User: The target is a DUF4426 domain-containing protein from Pseudomonadota: MSDQRLIAYMLAAAVGASLPGSGVFAEAQAAEIAASAQTSNQGGVKITVQPRGFPPGAKTWDFAITLETHTQPLDDDLAKAATLLADGKPARPRGWEGSPPGGHHRKGVLHFDAITPLPQTVELQIRQTGEASPRIFRWQLGPRP

The starting minibinder, 87 residues long, is: MDPLDEGLSPEERRKRRERAAIYRYFSRKGERADRIILRRYRRFMRRHGGRLSEEEKEAAEQRRFEIMDAIFEAIEAVRDAFLEAVA

Predicted structure:
């Protein structure tokens, strides 16, 4: 029985257990540059954000974003709905490269200018039309003061 | 000019435009599939919904969502193959 639900379950399990946490410094270095995906599931809309990393010398920072819903069309322009906070200082997206507004499933990349010097905290805020407050996605890039 | 084009070579701009067209094409396919499934679901509910329990109505809606999810996964897989070919 090859069922799409079984395949989806196996893929979700593989992602959730992809690194068992045994790798010491070699995997710690990879984890330092790999920002984990974060998910917000509110109001029938699930938003998943995966940063593509913050490598030295990068000109842009890219956030892979998936939006999924069964209940309402996803009509927002994400370049207008999102704000990045670098150590609390706001920045706007350069643009969105992905599925255009509309539909019930959207995927793409939100692009920002890279910020120098590297901030200690990066926070992506996304407020869709009709939401009372923005969804918050936060990553720690350096040691906390 | 699109801000995403700044600093890109003509070849990089072409590839970005090709990726944008791929995203639009498969987004339209997904929206069309969603409309077809919703129309068929609504027809089913008009014909049979008055004889269904609340649990049966919820099961029918959940099945519609499962069908939507499966179709979007398939469309995404094909889209991603096209995106990879352009990269």
């Amino acid at each position: 029985m090859s069922d799409q639900r079984l395949i989806a379950y196996m893929l979700a399990a593989a992602v959730g257990a992809s690194l068992p946490g045994s790798g010491v410094f070699a995997e710690a270095q990879a984890a330092e540059i790999a920002a984990s995906a974060q998910t917000s599931n509110q109001g029938g809309v699930k938003i998943t954000v995966q940063p593509r990393g913050f490598p030295p010398g990068a000109k842009t920072w890219d956030f892979a974003i998936t939006l999924e819903t069964h209940t309402q069309p996803l009509d927002d322009d994400l370049a207008k709905a999102a704000t990045l906070l670098a150590d609390g200082k706001p920045a706007r997206p350069r643009g969105w490269e992905g599925s255009p507004p509309g539909g019930h499933h959207r995927k793409g990349v939100l692009h920002f200018d890279a910020i120098t010097p590297l901030p200690q905290t990066v926070e992506l805020q996304i407020r869709q039309t009709g939401e009372a407050s923005p969804r918050i996605f936060r990553w720690q890039l350096g040691p906390r003061p | 000019m699109d801000p995403l084009d700044e600093g890109l070579s003509p070849e990089e701009r072409r590839k970005r435009r090709e990726r944008a067209a791929i995203y639009r094409y498969f987004s339209r396919k997904g929206e069309r599939a969603d409309r077809i499934i919703l129309r068929r679901y609504r027809r089913f509910m008009r014909r049979h919904g008055g004889r269904l329990s609340e649990e049966e109505k919820e099961a029918a809606e959940q099945r519609r969502f499962e069908i939507m999810d499966a179709i979007f996964e398939a469309i995404e897989a094909v889209r991603d193959a096209f995106l990879e070919a352009v990269a």

Where do they meet?

Reply: The site spans target strand residues, including Arg94 to Gly98, His105, Lys107 and His111, and loops carrying His70 and Ser99 to His104. The binder's N-terminal loop lies by target Arg94, its first helix runs from target Glu97 to His104, and its second faces target His70, His105 and Lys107. All structures and outcomes here are computed, not measured. Each edit is made to the template, the best binder so far, and judged against it.

User: Binder Phe72, in the second helix, rests against target His105. What is the expected affinity change for Phe72His?

Reply: An increase, so this design becomes the template. His72 still meets His105, and the binder shifts, adding contacts from its Glu31 to target Gly102 and its Asp34 to target His104. A smaller, polar ring may fit better beside the target histidine.

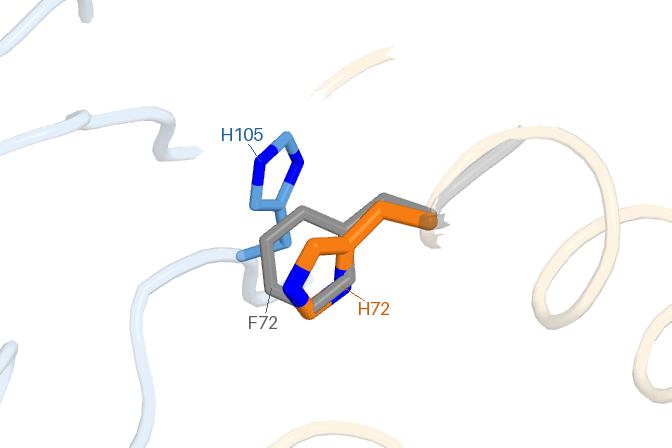
Phe72His beside target His105, with the old side chain gray, the new one orange and target residues blue. Each close-up shows one of several predicted models, with close polar atoms joined by dashes; only those that persist from model to model count as bonds in the text.

User: Binder Phe65, in the same helix, leans on target His70. Explain what Phe65Pro does to predicted binding.

Reply: It impairs binding severely. Pro65 still touches His70, but the binder moves and the contacts just gained disappear. Proline lacks a backbone NH and may alter how the helix sits.

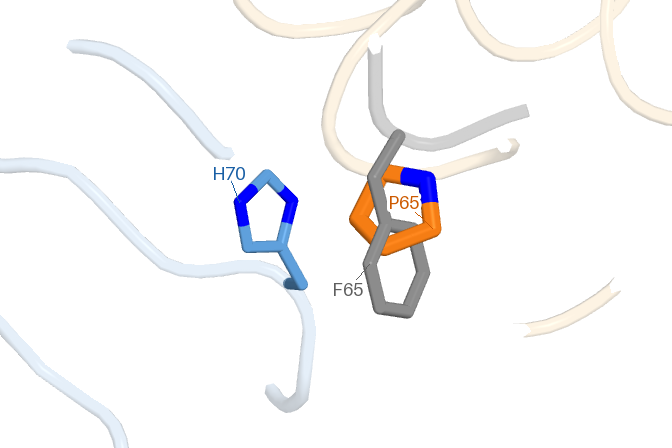
Phe65Pro near target His70.

User: Binder Asp34, in the first helix, hydrogen-bonds to the side chain and backbone of target His104, while binder Ile71 has no lasting target contact. Is the Asp34Ser, Ile71Val variant a weaker or stronger partner?

Reply: Much weaker, the prediction suggests, with no reliable placement on the target. Serine may be too short to replace those bonds, though the smaller valine could also matter.

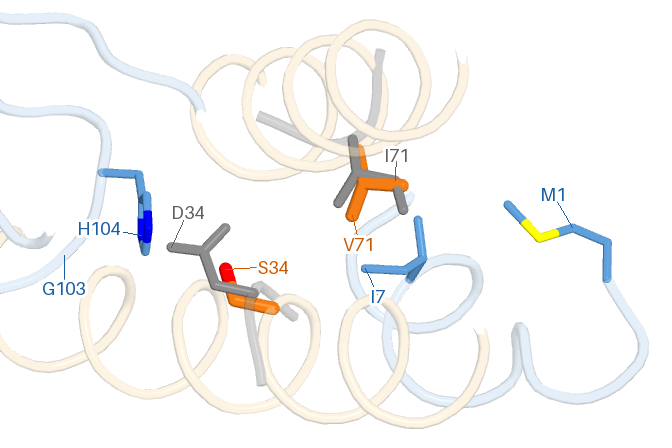
Asp34Ser and Ile71Val, with target Met1, Ile7, Gly103 and His104.

User: Binder Arg64 hydrogen-bonds to the backbone of target His70, which binder Phe65 also touches. What do Arg64Tyr and Phe65Pro together do to modelled binding?

Reply: They weaken it greatly. Pro65 stays on His70, Tyr64 finds no stable partner, and contacts with target Gly102 and His104 are lost. Tyrosine evidently does not offset the proline's cost.

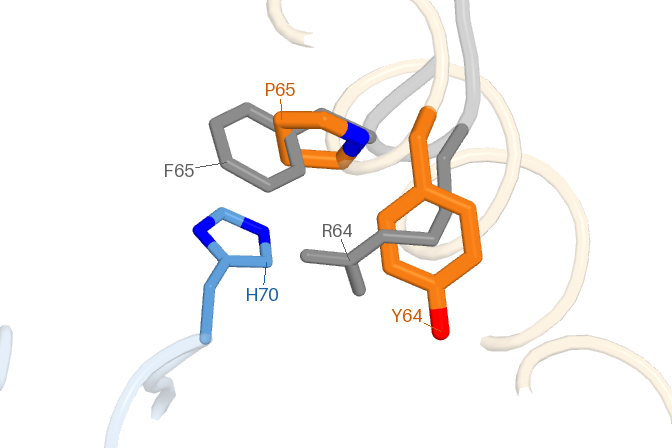
Arg64Tyr and Phe65Pro near target His70.

User: Binder Arg79, in the second helix, lies against target Lys107, and binder Phe65 against target His70. What is the expected affinity change for Phe65Pro with Arg79Gln?

Reply: An increase, and both edits enter the template. Pro65 touches His70, while Gln79 makes no consistent contact. In the shifted pose, binder Leu4 reaches target Glu97 and binder Arg64 loses its hydrogen bond. Since proline alone fares badly, Arg79Gln makes the difference here, probably by removing repulsion between two positive charges.

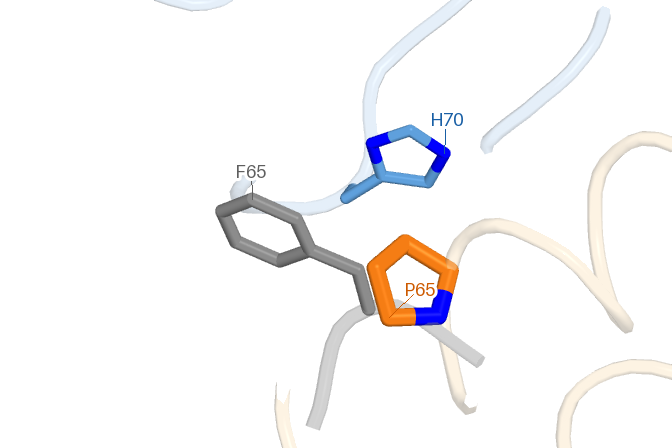
Phe65Pro beside target His70.

User: Binder Leu4, in the N-terminal loop, nestles against target Arg94, Gly95, Glu97 and His111; binder Ile36 has no regular target contact. Explain what Leu4Asp with Ile36Val does to predicted binding.

Reply: It impairs binding. The pose shifts, and neither new residue holds on to the target. Aspartate probably cannot replace leucine's nonpolar surface and may be repelled by Glu97, though the valine's share is unknown.

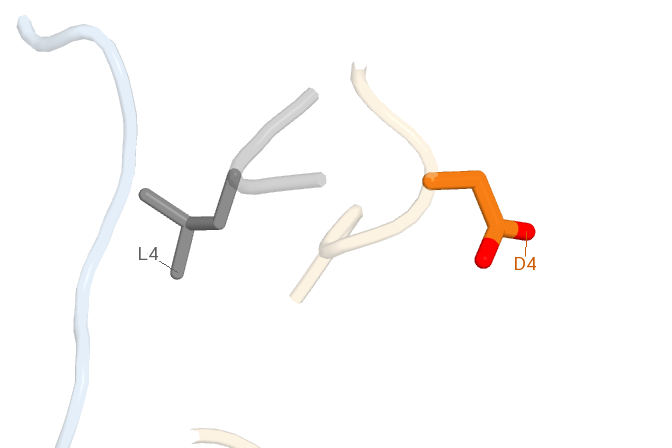
Leu4Asp, with no target residue close enough to be drawn.

User: Binder Pro3 makes a backbone hydrogen bond with target Arg94, and binder His72 touches target His105. Is the Pro3Tyr, His72Gln variant a weaker or stronger partner?

Reply: Neither, by prediction, so the template stays. Tyr3 hydrogen-bonds to and lies against target Arg94 and Asp113, and Gln72 keeps the His105 contact, but binder Met68 leaves target His70. Gains and losses may cancel, or both edits may be neutral.

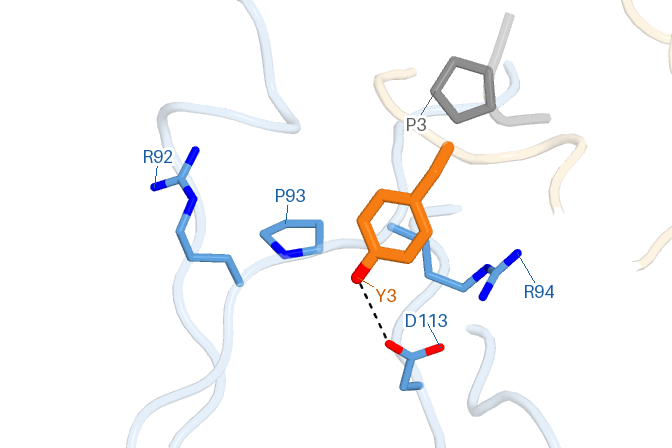
Pro3Tyr with target Arg92, Pro93, Arg94 and Asp113.

User: Binder Pro3 bonds to target Arg94 through the backbone, while binder Phe26, in the first helix, has no steady partner on the target. What do Pro3Val and Phe26His do to modelled binding?

Reply: They weaken it sharply, leaving no trustworthy pose. The contacts do not explain this, and either edit could be responsible.

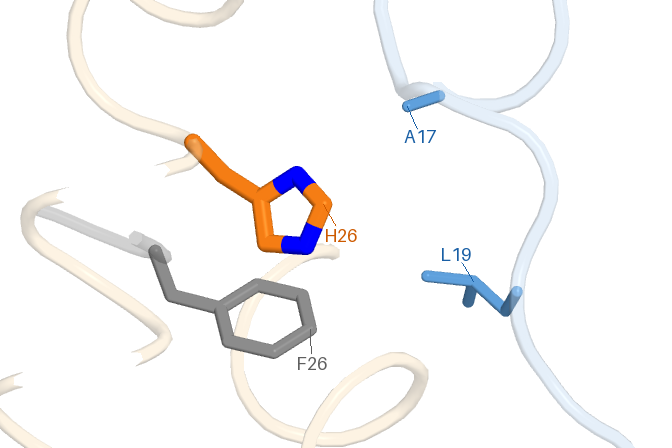
Phe26His with target Ala17 and Leu19.

User: In the binder's second helix, Arg64 now has no persistent target contact and Ile67 just grazes target Leu11. What is the expected affinity change for Arg64Tyr with Ile67Glu?

Reply: An increase, and this becomes the template. Tyr64 brushes target His70 and Thr71, Glu67 makes no firm contact, and the binder shifts so that its Met68 meets target His104. Better seating of the helix may be the reason, but neither edit can be credited alone.

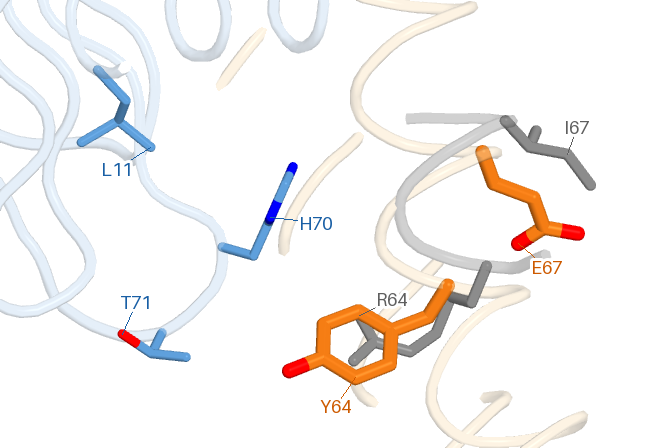
Arg64Tyr and Ile67Glu, with target Leu11, His70 and Thr71.

User: Binder Tyr23, in the first helix, covers target Glu97, Gly98 and Gly108. Explain what Tyr23Lys does to predicted binding.

Reply: It impairs binding severely, and no dependable pose emerges. Glycines leave the strand backbone exposed, offering a flat surface that probably suits a broad ring better than a flexible lysine, even with Glu97 nearby.

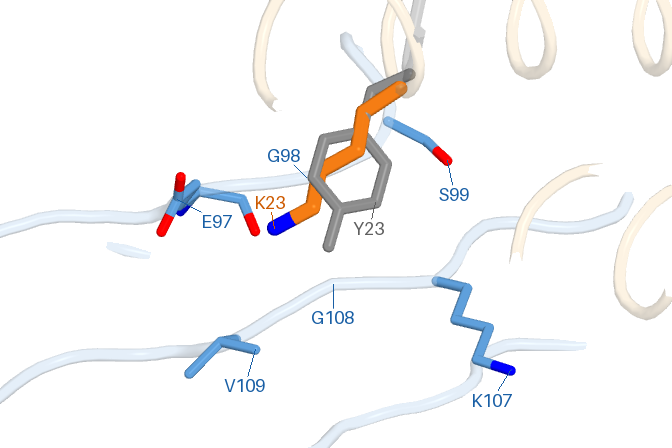
Tyr23Lys with target Glu97, Gly98, Lys107 and Gly108.

User: Binder Arg24 rests on target Pro100, and binder Asp69 both hydrogen-bonds to and presses against target His70. Is the Arg24Met, Asp69Asn variant a weaker or stronger partner?

Reply: Weaker, the prediction suggests. Met24 still touches Pro100, while Asn69 keeps the hydrogen bond but loses the close fit. A neutral amide may hold histidine less well than a carboxylate, although the methionine could contribute.

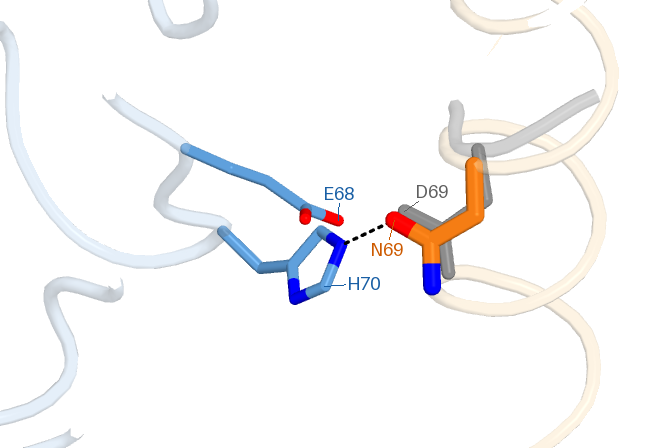
Asp69Asn with target Glu68 and His70.

User: Binder His72 sits against target His105. What does His72Tyr do to modelled binding?

Reply: It weakens binding. Tyr72 keeps that contact, but binder Met68 leaves target His70 and His104, and binder Asp34 loses its bond to the His104 backbone. The larger ring seems to disturb neighbouring contacts.

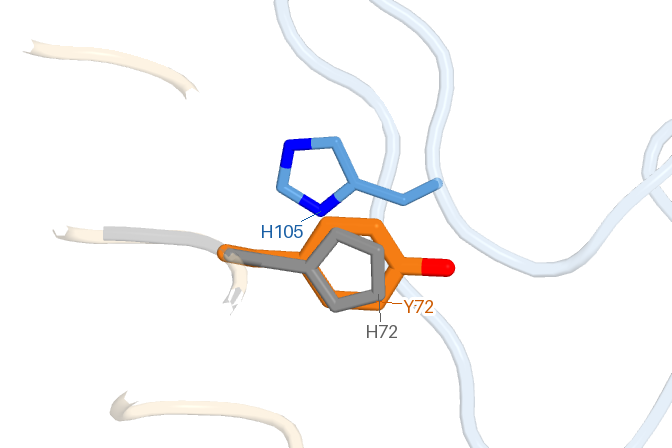
His72Tyr beside target His105.

User: Binder Asp69 hydrogen-bonds to target His70 from the second helix. What is the expected affinity change for Asp69Arg?

Reply: A large decrease. The pose shifts and Arg69 makes no lasting contact. Aspartate and asparagine can both accept a hydrogen bond from histidine, whereas arginine's side chain is a donor and probably too long here.

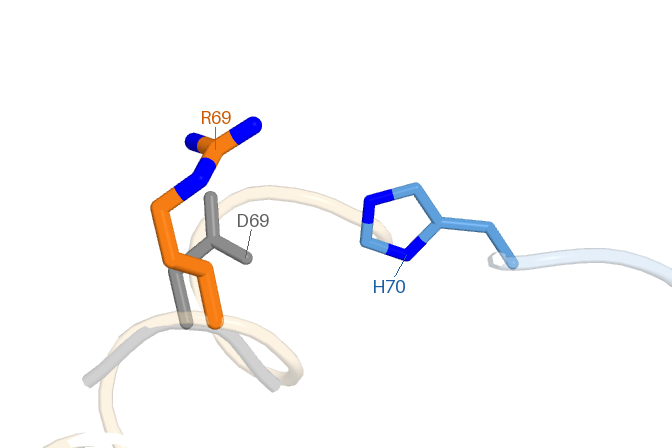
Asp69Arg near target His70.

User: Binder His72 contacts target His105. Explain what His72Phe, restoring the starting residue, does to predicted binding.

Reply: It impairs binding greatly. Phe72 touches target Glu68 and Thr69 as well as His105, but the shift brings binder Glu76 near the like-charged Glu68 and pulls binder Met68 off target His70 and His104. Extra contacts from one bulky ring apparently do not repay a poorer overall fit.

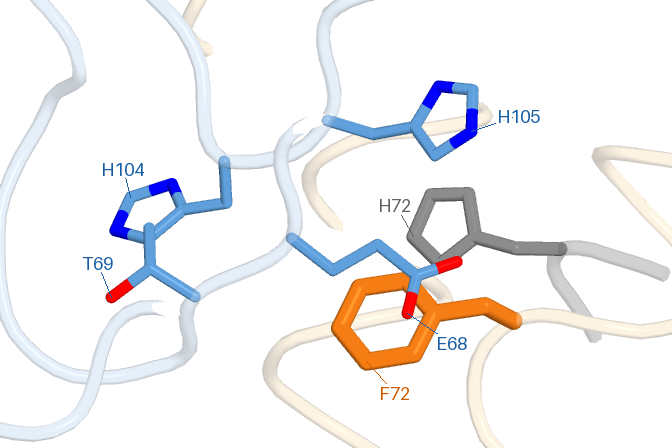
His72Phe with target Glu68, Thr69, His104 and His105.

User: Binder Tyr23 lies over target Glu97, Gly98 and Gly108, and binder Glu76 touches target Lys107. Is the Tyr23Thr, Glu76Lys variant a weaker or stronger partner?

Reply: Far weaker, by prediction, with no convincing pose. Threonine gives up the ring, and lysine puts a positive charge near Lys107; either or both could account for it.

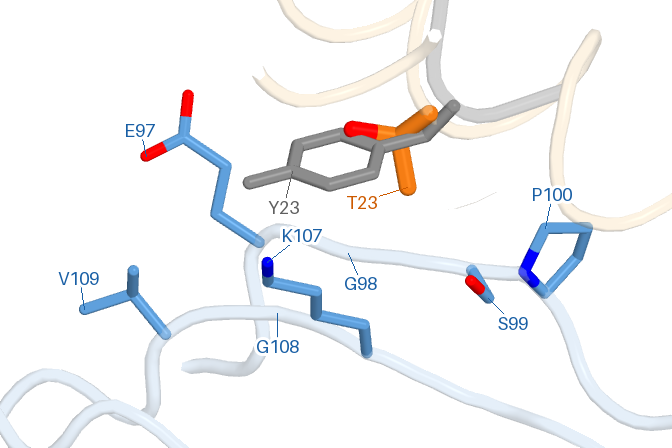
Tyr23Thr with target Glu97, Gly98, Lys107 and Gly108.

User: Binder Arg19, in the first helix, forms a salt bridge with target Glu97, and binder Pro65 touches target His70. What do Arg19His and Pro65His do to modelled binding?

Reply: They weaken it greatly. His19 makes only a hydrogen bond to Glu97, and His65 trades His70 for a bond to target Glu68. Binder Leu4, Tyr23 and Asp34 also lose contacts. The missing salt bridge is a plausible cause, but the edits cannot be separated.

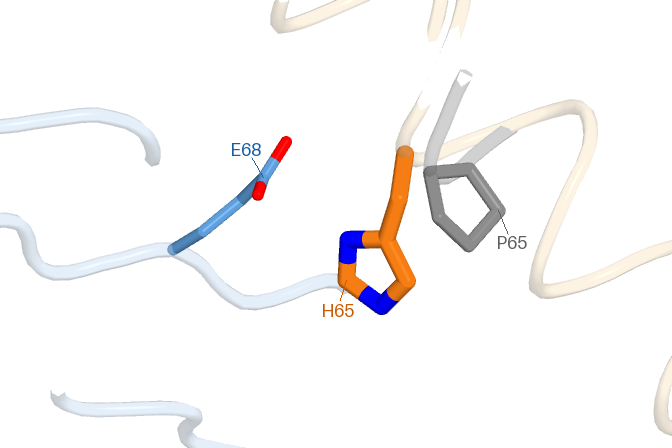
Pro65His beside target Glu68.

User: Binder Tyr64 lightly touches target His70 and Thr71. What is the expected affinity change for Tyr64Asn?

Reply: A decrease. Asn64 has no regular target contact, and target His104 loses both its contact with binder Met68 and its backbone bond to binder Asp34. The ring may help position the helix despite its light touch.

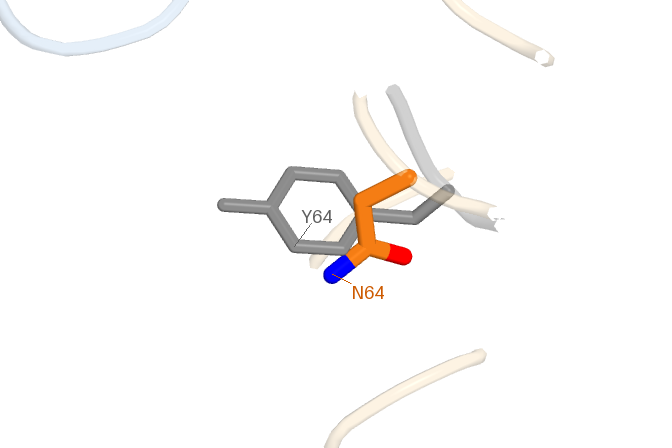
Tyr64Asn, with no target residue within drawing range.

User: Binder Leu4 fits against target Arg94, Gly95, Glu97 and His111, and binder His72 against target His105. Explain what Leu4Asn with His72Gln does to predicted binding.

Reply: It impairs binding severely, leaving no credible pose. Gln72 is tolerated alongside Tyr3 in an earlier design, so losing the nonpolar leucine is the likelier cause, though that remains an inference.

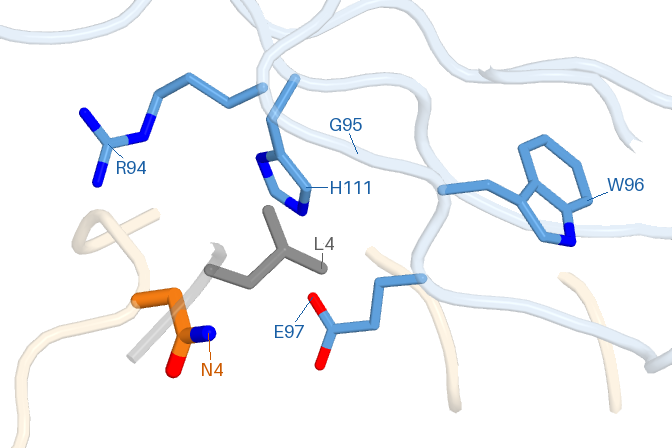
Leu4Asn with target Arg94, Gly95, Glu97 and His111.

User: Binder Leu4 occupies that same patch, and binder Tyr23 covers target Glu97, Gly98 and Gly108. Is the Leu4Arg, Tyr23His variant a weaker or stronger partner?

Reply: Much weaker, the prediction suggests. Arg4 only skims target Arg94, Gly95 and Trp96, and binder Pro3 and Glu6 lose their backbone bonds to Arg94, perhaps through charge repulsion. His23 keeps Glu97 and Gly98 and bonds to the target's Lys107 backbone, but leaves Gly108. Both edits may contribute.

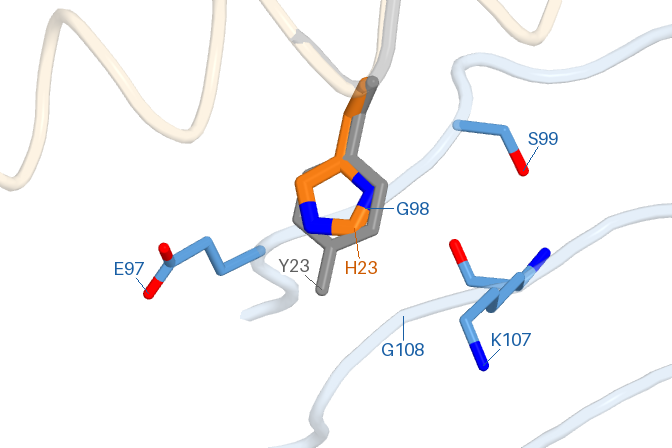
Tyr23His with target Glu97, Gly98, Ser99, Lys107 and Gly108.

User: Which design is best overall?

Reply: The template carrying Arg64Tyr, Phe65Pro, Ile67Glu, Phe72His and Arg79Gln. It is predicted to bind far better than the starting design, with a confidently modelled interface. Its sequence is: MDPLDEGLSPEERRKRRERAAIYRYFSRKGERADRIILRRYRRFMRRHGGRLSEEEKEAAEQRYPEEMDAIHEAIEAVQDAFLEAVA

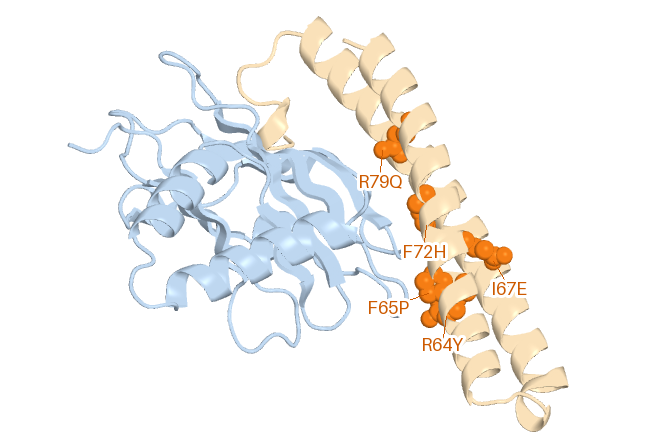
The final complex, with the target pale blue, the binder pale orange and side chains that differ from the start as orange spheres.

User: What does this target want from a binder?

Reply: Along the target's strands, the predictions favor a nonpolar leucine at binder position 4, a broad aromatic ring at 23 over the glycines, and arginine at 19 to pair with target Glu97. Near target Lys107, they favor acidic residues, as with binder Glu76 and the salt-bridging Asp80, and a neutral one at 79.

Around the target's histidines, they favor aspartates at binder positions 34 and 69, a compact polar residue such as histidine at 72, and tyrosine at 64, with binder Met68 touching target His70 and His104. The evidence for positions 4, 19, 34 and 76 comes only from paired edits, so it is less certain.

The predictions argue against polar or charged replacements for binder Leu4, losing the ring at 23, arginine at 69, larger rings at 72 and positive charge facing target Lys107. Proline at 65 depends on context: it is costly when introduced alone, yet part of an improvement alongside Arg79Gln.